A protein surface that mixes positive charge with exposed hydrocarbon asks a binder to pair with the charges and cover the greasy parts at once. This site on a DUF1488 domain-containing protein from Hyphomicrobiales is such a surface, mostly helical, with arginine and lysine near leucine and methionine.

The target sequence is: MSLSFPNASRSFIDSQNGVRFIGYDGMISVPFLIDKSALETAGPIANTEASFLSAFDRSRKLIYRVAFEIYAQSRQTSYKITARNMV

The starting binder, a nanobody, is: EVQLVESGGRLVRTGGSLRLSCAASGDISSIYSVGWFRQAPGKEREVVAEIFLDDGSTWHADFVKGRFTISRDNAKNTVYLQMNSLKPEDTAVYYCAARDVVGGRIVPFHWGQGTQVTVSS

Here is the predicted structure of the unmutated complex.
């Protein structure tokens, strides 16, 4: 298992109230969505793209750590990160 | 338990400068980051700046870039917010807040009591 995040890209997904980002396990892309509840562990956020992306950027190292942990725990085609995963 | 005490808020004129201090005490060994937040009357609390204790990197909101700078004095366990070129819209209660990491997980922010900054025209 060799999940990595070789770039800093991330996207606000209004319809899912969260931020999508992609990890890579070798040549396999592994999509993650982190929702508002998880992002609010970085403090209150407004319902704007800028607020979601700033919360992501301020928590990036922790988000990647959580992503690595949940990826190691089960094999899925995509993953969702919630407040429960962050605490 | 971590305790945070803000100080330095006061009335200043537009264009002025002010430095806020956030003194941390208690068990600070697990603190991941310290941030400054502000809340103007009738508005939601918003992040201003954050400093990450593992590598000293910083983050600043776009609305304060070039004007405010977060910094830390490791010897004093104190985080500062240097505020320059102040505008009336910077009027707010400023809070410092810390994030702990315990067992690889974030715990909720520890919040200070806040310090009032008022910028007059």
């Amino acid at each position: 298992m060799s999940l990595s995040f070789p770039n800093a890209s991330r996207s606000f997904i209004d319809s899912q109230n969260g931020v999508r980002f992609i990890g890579y396990d070798g040549m396999i892309s592994v999509p993650f969505l982190i929702d508002k509840s998880a992002l609010e562990t970085a403090g209150p956020i407004a319902n704007t793209e800028a607020s979601f992306l700033s919360a992501f950027d301020r928590s990036r190292k922790l988000i990647y750590r959580v992503a690595f942990e949940i990826y190691a725990q089960s094999r899925q085609t995509s993953y969702k990160i919630t407040a429960r995963n962050m605490v | 338990e971590v305790q945070l005490v803000e100080s330095g808020g006061r009335l200043v004129r537009t264009g002025g400068s002010l430095r806020l201090s956030c003194a941390a005490s208690g068990d600070i060994s697990s603190i991941y980051s310290v941030g400054w937040f502000r809340q103007a009357p009738g508005k939601e609390r918003e992040v201003v700046a954050e400093i990450f204790l593992d590598d000293g990197s910083t983050w600043h909101a776009d609305f304060v870039k070039g004007r405010f700078t977060i910094s830390r004095d490791n010897a004093k366990n104190t985080v500062y917010l240097q505020m320059n070129s102040l505008k009336p819209e910077d009027t707010a209660v400023y809070y410092c807040a810390a994030r702990d990491v315990v067992g690889g997980r974030i715990v909720p922010f520890h919040w200070g009591q806040g310090t009032q900054v008022t910028v007059s025209s």

Every structure and binding change here is a computational prediction, not an experimental observation. Numbering runs sequentially along each chain, without an antibody scheme. Each step modifies the parent, meaning the best design so far, and all substitutions are in the binder, whose three recognition loops are CDR1, CDR2 and CDR3.

## Step 1: Moving hydroxyls

What do Y32F and V101S do? They are expected to hurt badly. Binder Tyr32 in CDR1 and Val101 in CDR3 both rest against target Leu62. One loses a hydroxyl while the other gains one, and the variant has no reliable placement. Serine may be a poor partner for leucine, though either substitution could be responsible.

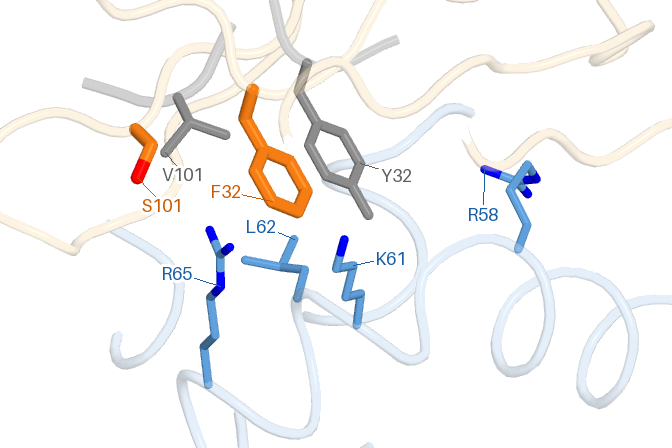
Y32F and V101S near target Arg58, Lys61, Leu62 and Arg65, with old side chains gray, new ones orange and target residues blue. The close-ups each come from a single predicted structure, whose polar contacts are dashed; the text follows the consensus of the predictions, so the two can differ.

## Step 2: Aspartate and proline

How do E50D and W59P fare in CDR2? A large loss is expected. Binder Glu50 forms a salt bridge with target Arg58, and binder Trp59 lies against that arginine and target Ser54. The new arrangement is uncertain, but aspartate has less reach, and proline removes a broad ring while constraining the backbone.

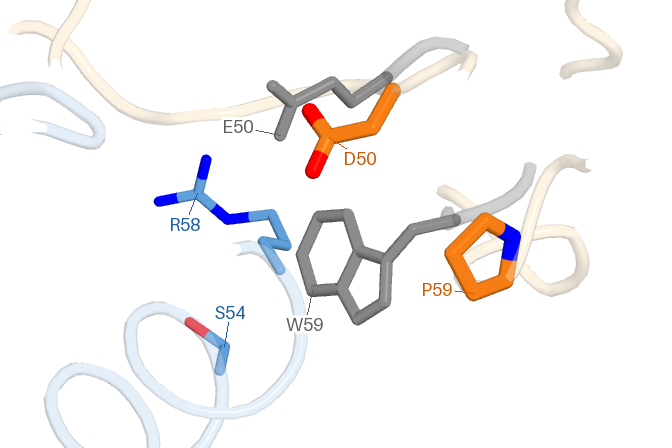
E50D and W59P, overlaid on the parent's pose beside target Ser54 and Arg58.

## Step 3: Tyrosines for charges

What about D54Y with R99Y? This pair is expected to hurt. Binder Asp54 pairs with target Lys61, while binder Arg99 touches target Ala42 and hydrogen-bonds to target Ser59 and the Arg58 backbone. No dependable pose emerges. Those polar bonds may be worth keeping even though Arg99 sits near the like charge of target Arg58.

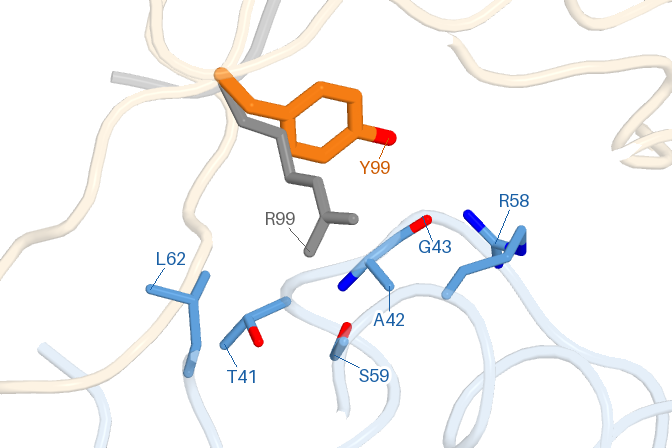
R99Y, overlaid on the parent's pose near target Ala42, Arg58 and Ser59.

## Step 4: Methionine and tryptophan

Do Y32M and R105W suit the site? They are expected to hurt severely. In CDR3, binder Arg105 makes a salt bridge to target Glu69, leans on target Met86 and Val87, and hydrogen-bonds to the latter's backbone. Tryptophan cannot supply the charge, and Y32M takes an aromatic ring away from target Leu62. Where the variant would sit is unclear.

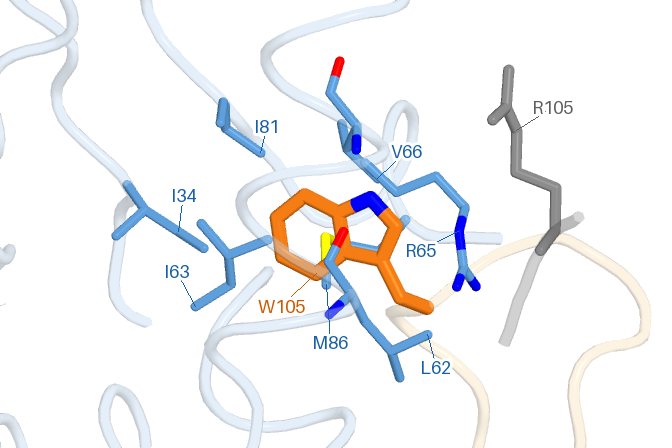
R105W, overlaid on the parent's pose near target Leu62, Arg65 and Met86.

## Step 5: Relocating an arginine

Can R99T and G104R move an arginine along CDR3? The move is expected to hurt, and it leaves the binding geometry unresolved. Threonine is probably too short for the hydrogen bonds of binder Arg99. Binder Gly104 only grazes target Arg65, so an arginine there might add crowding and repulsion.

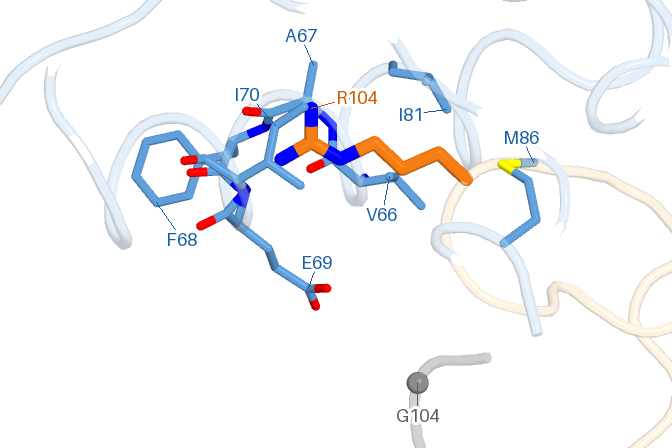
G104R, overlaid on the parent's pose near target Val66, Glu69 and Met86.

## Step 6: One ring out, one in

What follows from W59M and R105Y? Predicted binding falls sharply, with no trustworthy pose. Methionine lacks the flat face that binder Trp59 offers target Arg58, and tyrosine cannot reproduce the salt bridge from binder Arg105 to target Glu69. Either loss could contribute.

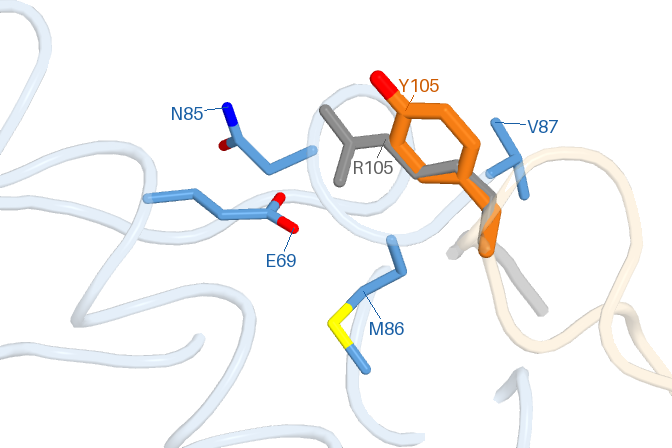
R105Y, overlaid on the parent's pose near target Glu69, Met86 and Val87.

## Step 7: Aliphatic neighbours

How do I106A and V107L affect CDR3? They are expected to help, and both carry forward into a new parent. Binder Ala106 keeps the backbone hydrogen bond to target Met86 but gives up isoleucine's packing against target Thr41 and Leu62. Binder position 107 has no lasting target contact before or after.

Elsewhere, binder Phe109 gains contact with target Thr41. Binder Tyr32 leaves target Leu62 and now hydrogen-bonds to the backbone of target Arg58. These shifts do not readily explain the gain.

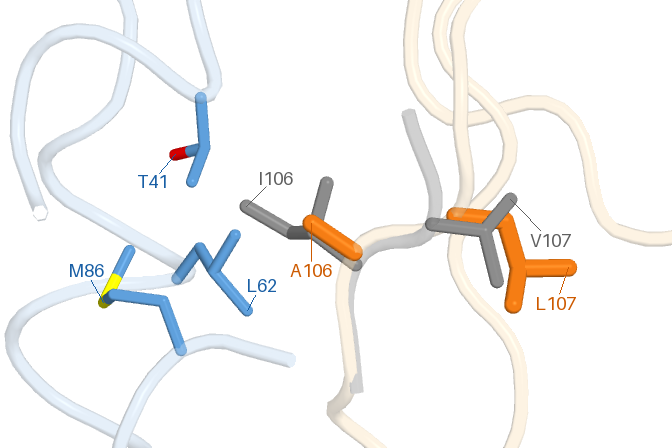
I106A and V107L with target Thr41, Leu62 and Met86.

## Step 8: Aromatics in CDR3

What happens with R99Y and A106F? They are expected to hurt greatly, and the complex cannot be modelled with confidence. Tyrosine replaces the arginine that bonds to target Ser59 and the Arg58 backbone. Phenylalanine may be awkwardly large where the binder's backbone meets target Met86.

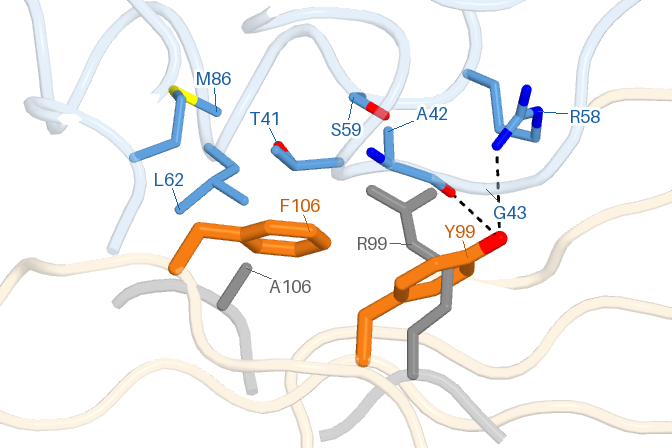
R99Y and A106F among target Thr41, Arg58, Ser59, Leu62 and Met86.

## Step 9: An acid and an amide

How does the parent respond to F52E and R105N? A steep decline is expected. Binder Phe52, in CDR2, lies against target Arg58. Glutamate could in principle pair with that charge, but no reliable pose supports the idea. Asparagine, meanwhile, lacks the charge and length with which binder Arg105 reaches target Glu69, Val87 and the Asn85 backbone.

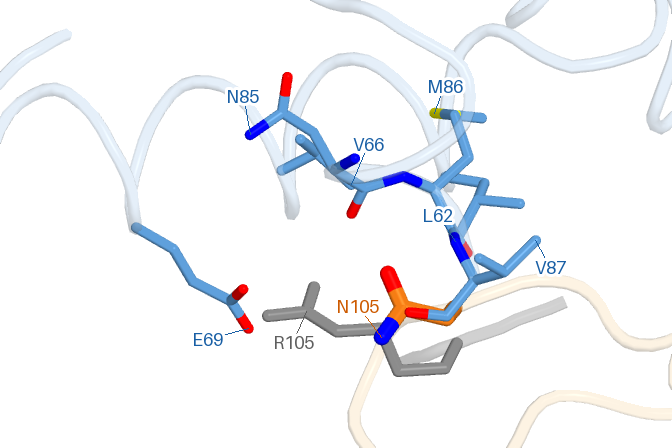
R105N, overlaid on the parent's pose near target Glu69, Asn85 and Val87.

## Step 10: Replacing two rings

Where do Y32D and F52M lead? They are expected to hurt heavily, leaving the binder's position in doubt. Both original rings engage target Arg58, binder Tyr32 by bonding to its backbone and binder Phe52 by packing. A short acid and a flexible thioether may not reproduce that fit.

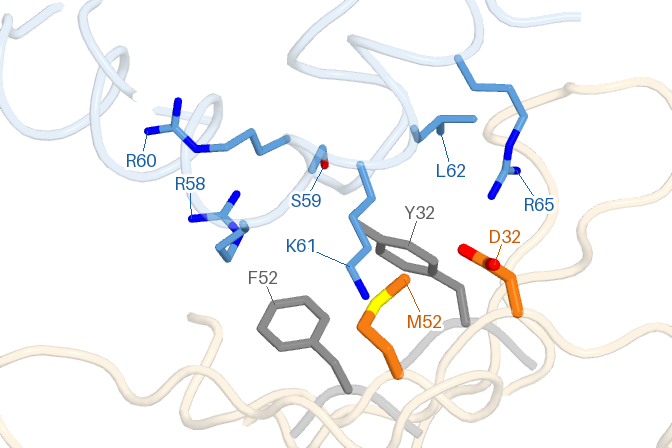
Y32D and F52M near target Arg58, Lys61 and Leu62.

## Step 11: Phenylalanine and leucine

What is the effect of Y32F with A106L? Predicted binding is far weaker, and no clear pose results. Phenylalanine lacks the hydroxyl that binder Tyr32 can offer the backbone of target Arg58, while leucine adds bulk beside the backbone bond to target Met86. Y32F has now featured in two poor variants, though never alone.

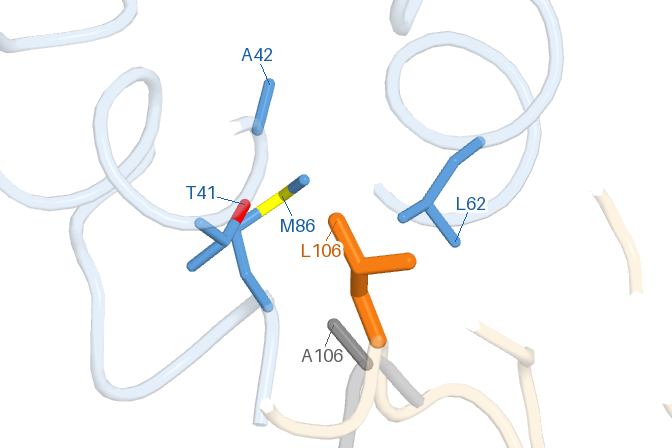
A106L, overlaid on the parent's pose near target Thr41, Leu62 and Met86.

## Step 12: Two isoleucines

What do A106I and F109I bring? They are expected to help greatly, and this variant becomes the parent, retaining Leu107. The restored binder Ile106 nestles against target Thr41, Leu62 and Met86 and keeps its backbone bond. Binder Ile109 touches only target Ala42, whereas phenylalanine also reached target Thr41 and Gly43.

Binder Tyr32 returns to target Leu62, and the binder's framework residues Phe37 and Trp111 meet target Gly43 and Pro44, respectively. Binder Arg105 loses its bonds to target Glu69 and Asn85. Closer nonpolar packing plausibly outweighs that loss, although the two substitutions cannot be credited separately.

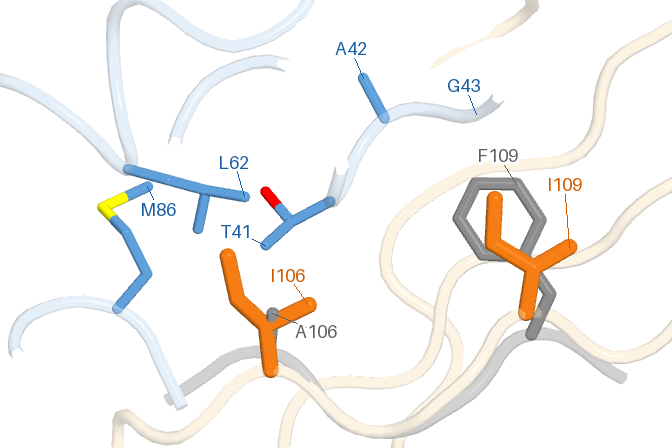
A106I and F109I with target Thr41, Ala42, Gly43, Leu62 and Met86.

## Step 13: Adjacent CDR3 positions

How do R105F and I106M compare? They are expected to hurt badly. Binder Phe105 still touches target Val87 but loses arginine's hydrogen bond to its backbone. Binder Met106 retains target Thr41, Leu62 and the backbone bond, yet no longer packs against target Met86. Being hydrophobic is apparently not enough here.

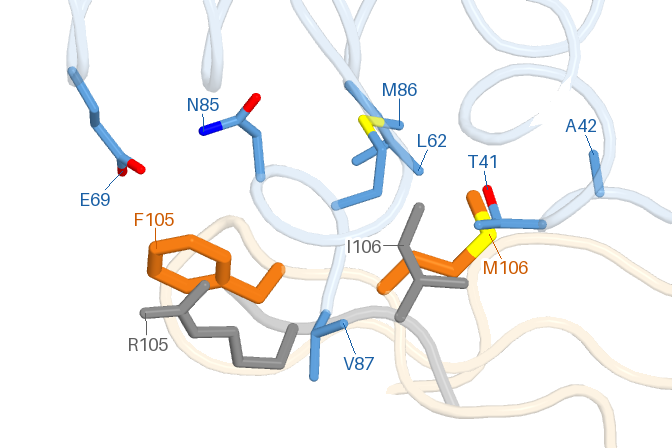
R105F and I106M near target Thr41, Leu62, Met86 and Val87.

## Step 14: Aspartate and methionine

What comes of F52D with R105M? A major loss is predicted. Binder Asp52 trades packing against target Arg58 for a salt bridge to target Lys61, and binder Met105 has no persistent contact. Binder Glu50 gains packing with target Arg58, while binder Ile106 slips off target Thr41. The new salt bridge evidently does not offset the losses.

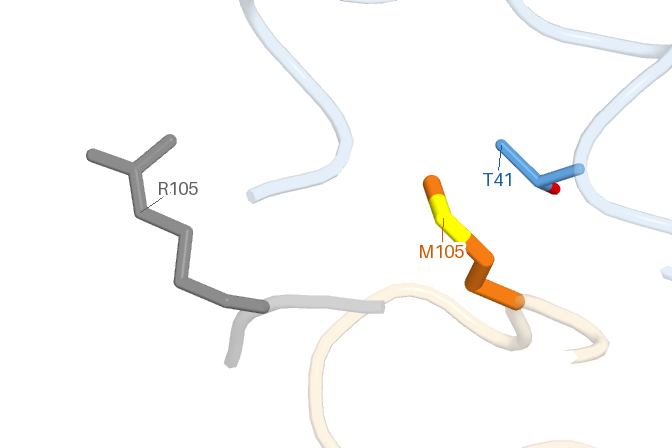
R105M near target Thr41, with the parent overlaid on the new pose.

## Step 15: Like for like

Do F52I and R99K, which preserve hydrophobicity and charge, make a difference? They are expected to hurt severely, with no convincing placement. Isoleucine lacks the flat face that met target Arg58. Lysine lacks arginine's forked guanidinium group, which may be needed to reach both target Ser59 and the Arg58 backbone.

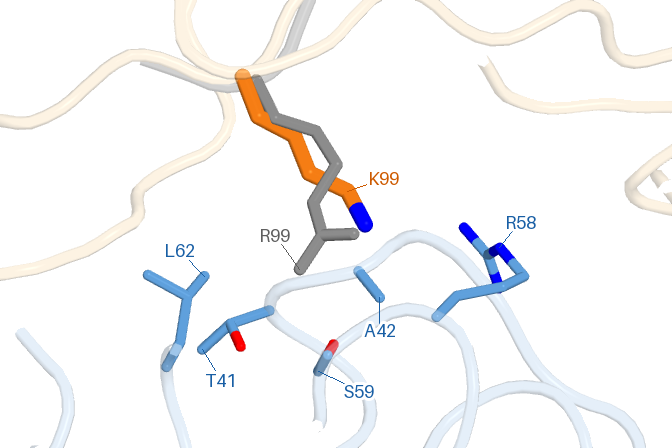
R99K, overlaid on the parent's pose near target Ala42, Arg58 and Ser59.

## Step 16: Exchanging the CDR3 arginines

What if R99L and R105Y are combined? Binding is expected to suffer greatly, and the pose becomes uncertain. Leucine removes a positive charge near target Arg58, but its side chain cannot hydrogen-bond there. Tyrosine may likewise miss the backbone of target Val87, which binder Arg105 reaches.

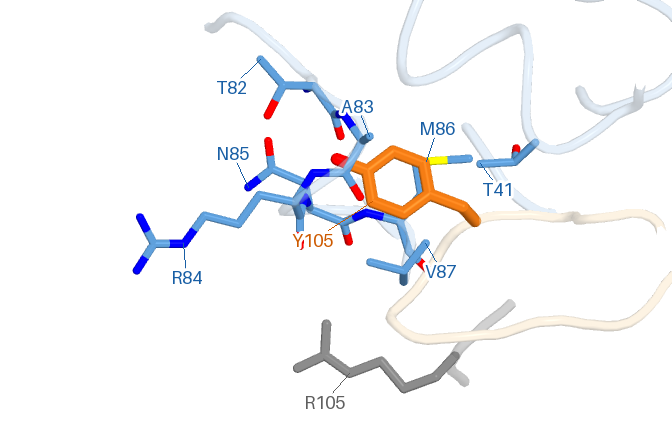
R105Y, overlaid on the parent's pose near target Asn85, Met86 and Val87.

## Step 17: Smaller residues in CDR2

How do F52L and D55A play out? They are expected to hurt a great deal, and the binder sits differently. Binder Leu52 contacts target Arg20, whereas phenylalanine met target Arg58. Binder Ala55 loses the salt bridge to target Lys61 and finds no stable partner. The original pair may help orient the nanobody.

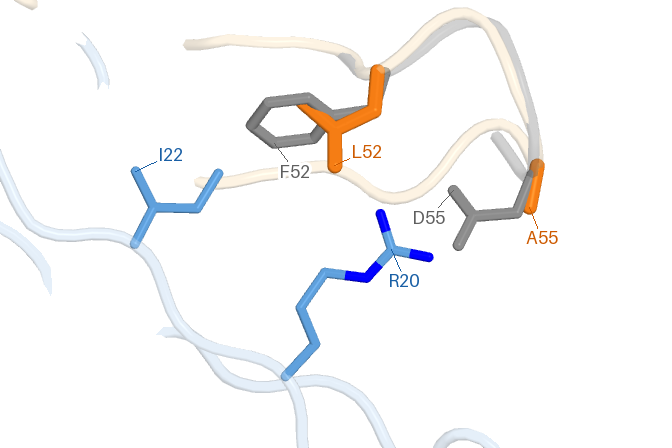
F52L and D55A near target Arg20 and Ile22, with the parent overlaid on the new pose.

## Step 18: Methionine and serine

What do I106M and I109S change? A large drop is expected, without a dependable pose. Serine offers target Ala42 little nonpolar surface, and flexible methionine may fit among target Thr41, Leu62 and Met86 less snugly than branched isoleucine.

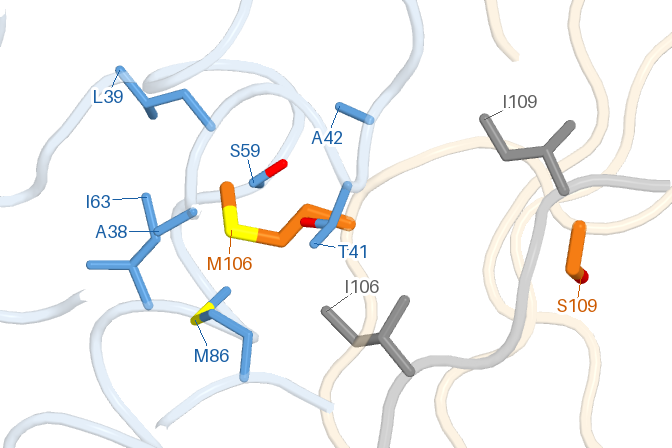
I106M and I109S, overlaid on the parent's pose near target Thr41, Ala42 and Met86.

## What the predictions favor

The best design overall comes from step 12. It differs from the start by V107L and F109I, has a confidently modelled interface, and is predicted to bind far better.

Its sequence is: EVQLVESGGRLVRTGGSLRLSCAASGDISSIYSVGWFRQAPGKEREVVAEIFLDDGSTWHADFVKGRFTISRDNAKNTVYLQMNSLKPEDTAVYYCAARDVVGGRILPIHWGQGTQVTVSS

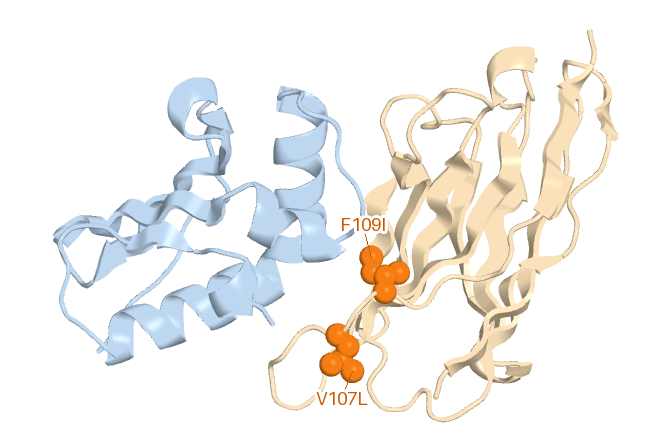
The final complex, with the target pale blue, the binder pale orange and the V107L and F109I side chains as orange spheres.

Around target Arg58, the predictions favor an acid supported by nonpolar surfaces: binder Glu50 with Val47 and the aromatic Phe52 and Trp59. Binder Asp54 and Asp55 supply acids for target Lys61. Arginines at binder positions 99 and 105 seem valuable for their hydrogen bonds to the target backbone, whereas the salt bridge to target Glu69 is absent from the best design.

On the nonpolar patch, the favored arrangement puts binder Tyr32 and Val101 against target Leu62, a branched isoleucine at 106 among target Thr41, Leu62 and Met86, and another at 109 against target Ala42. The binder's framework covers the adjoining loop.

Substitutions came in pairs, so individual preferences remain inferences. Within that limit, the predictions argue against removing the CDR2 rings or acids, replacing either CDR3 arginine, or putting serine where a branched hydrocarbon meets the target.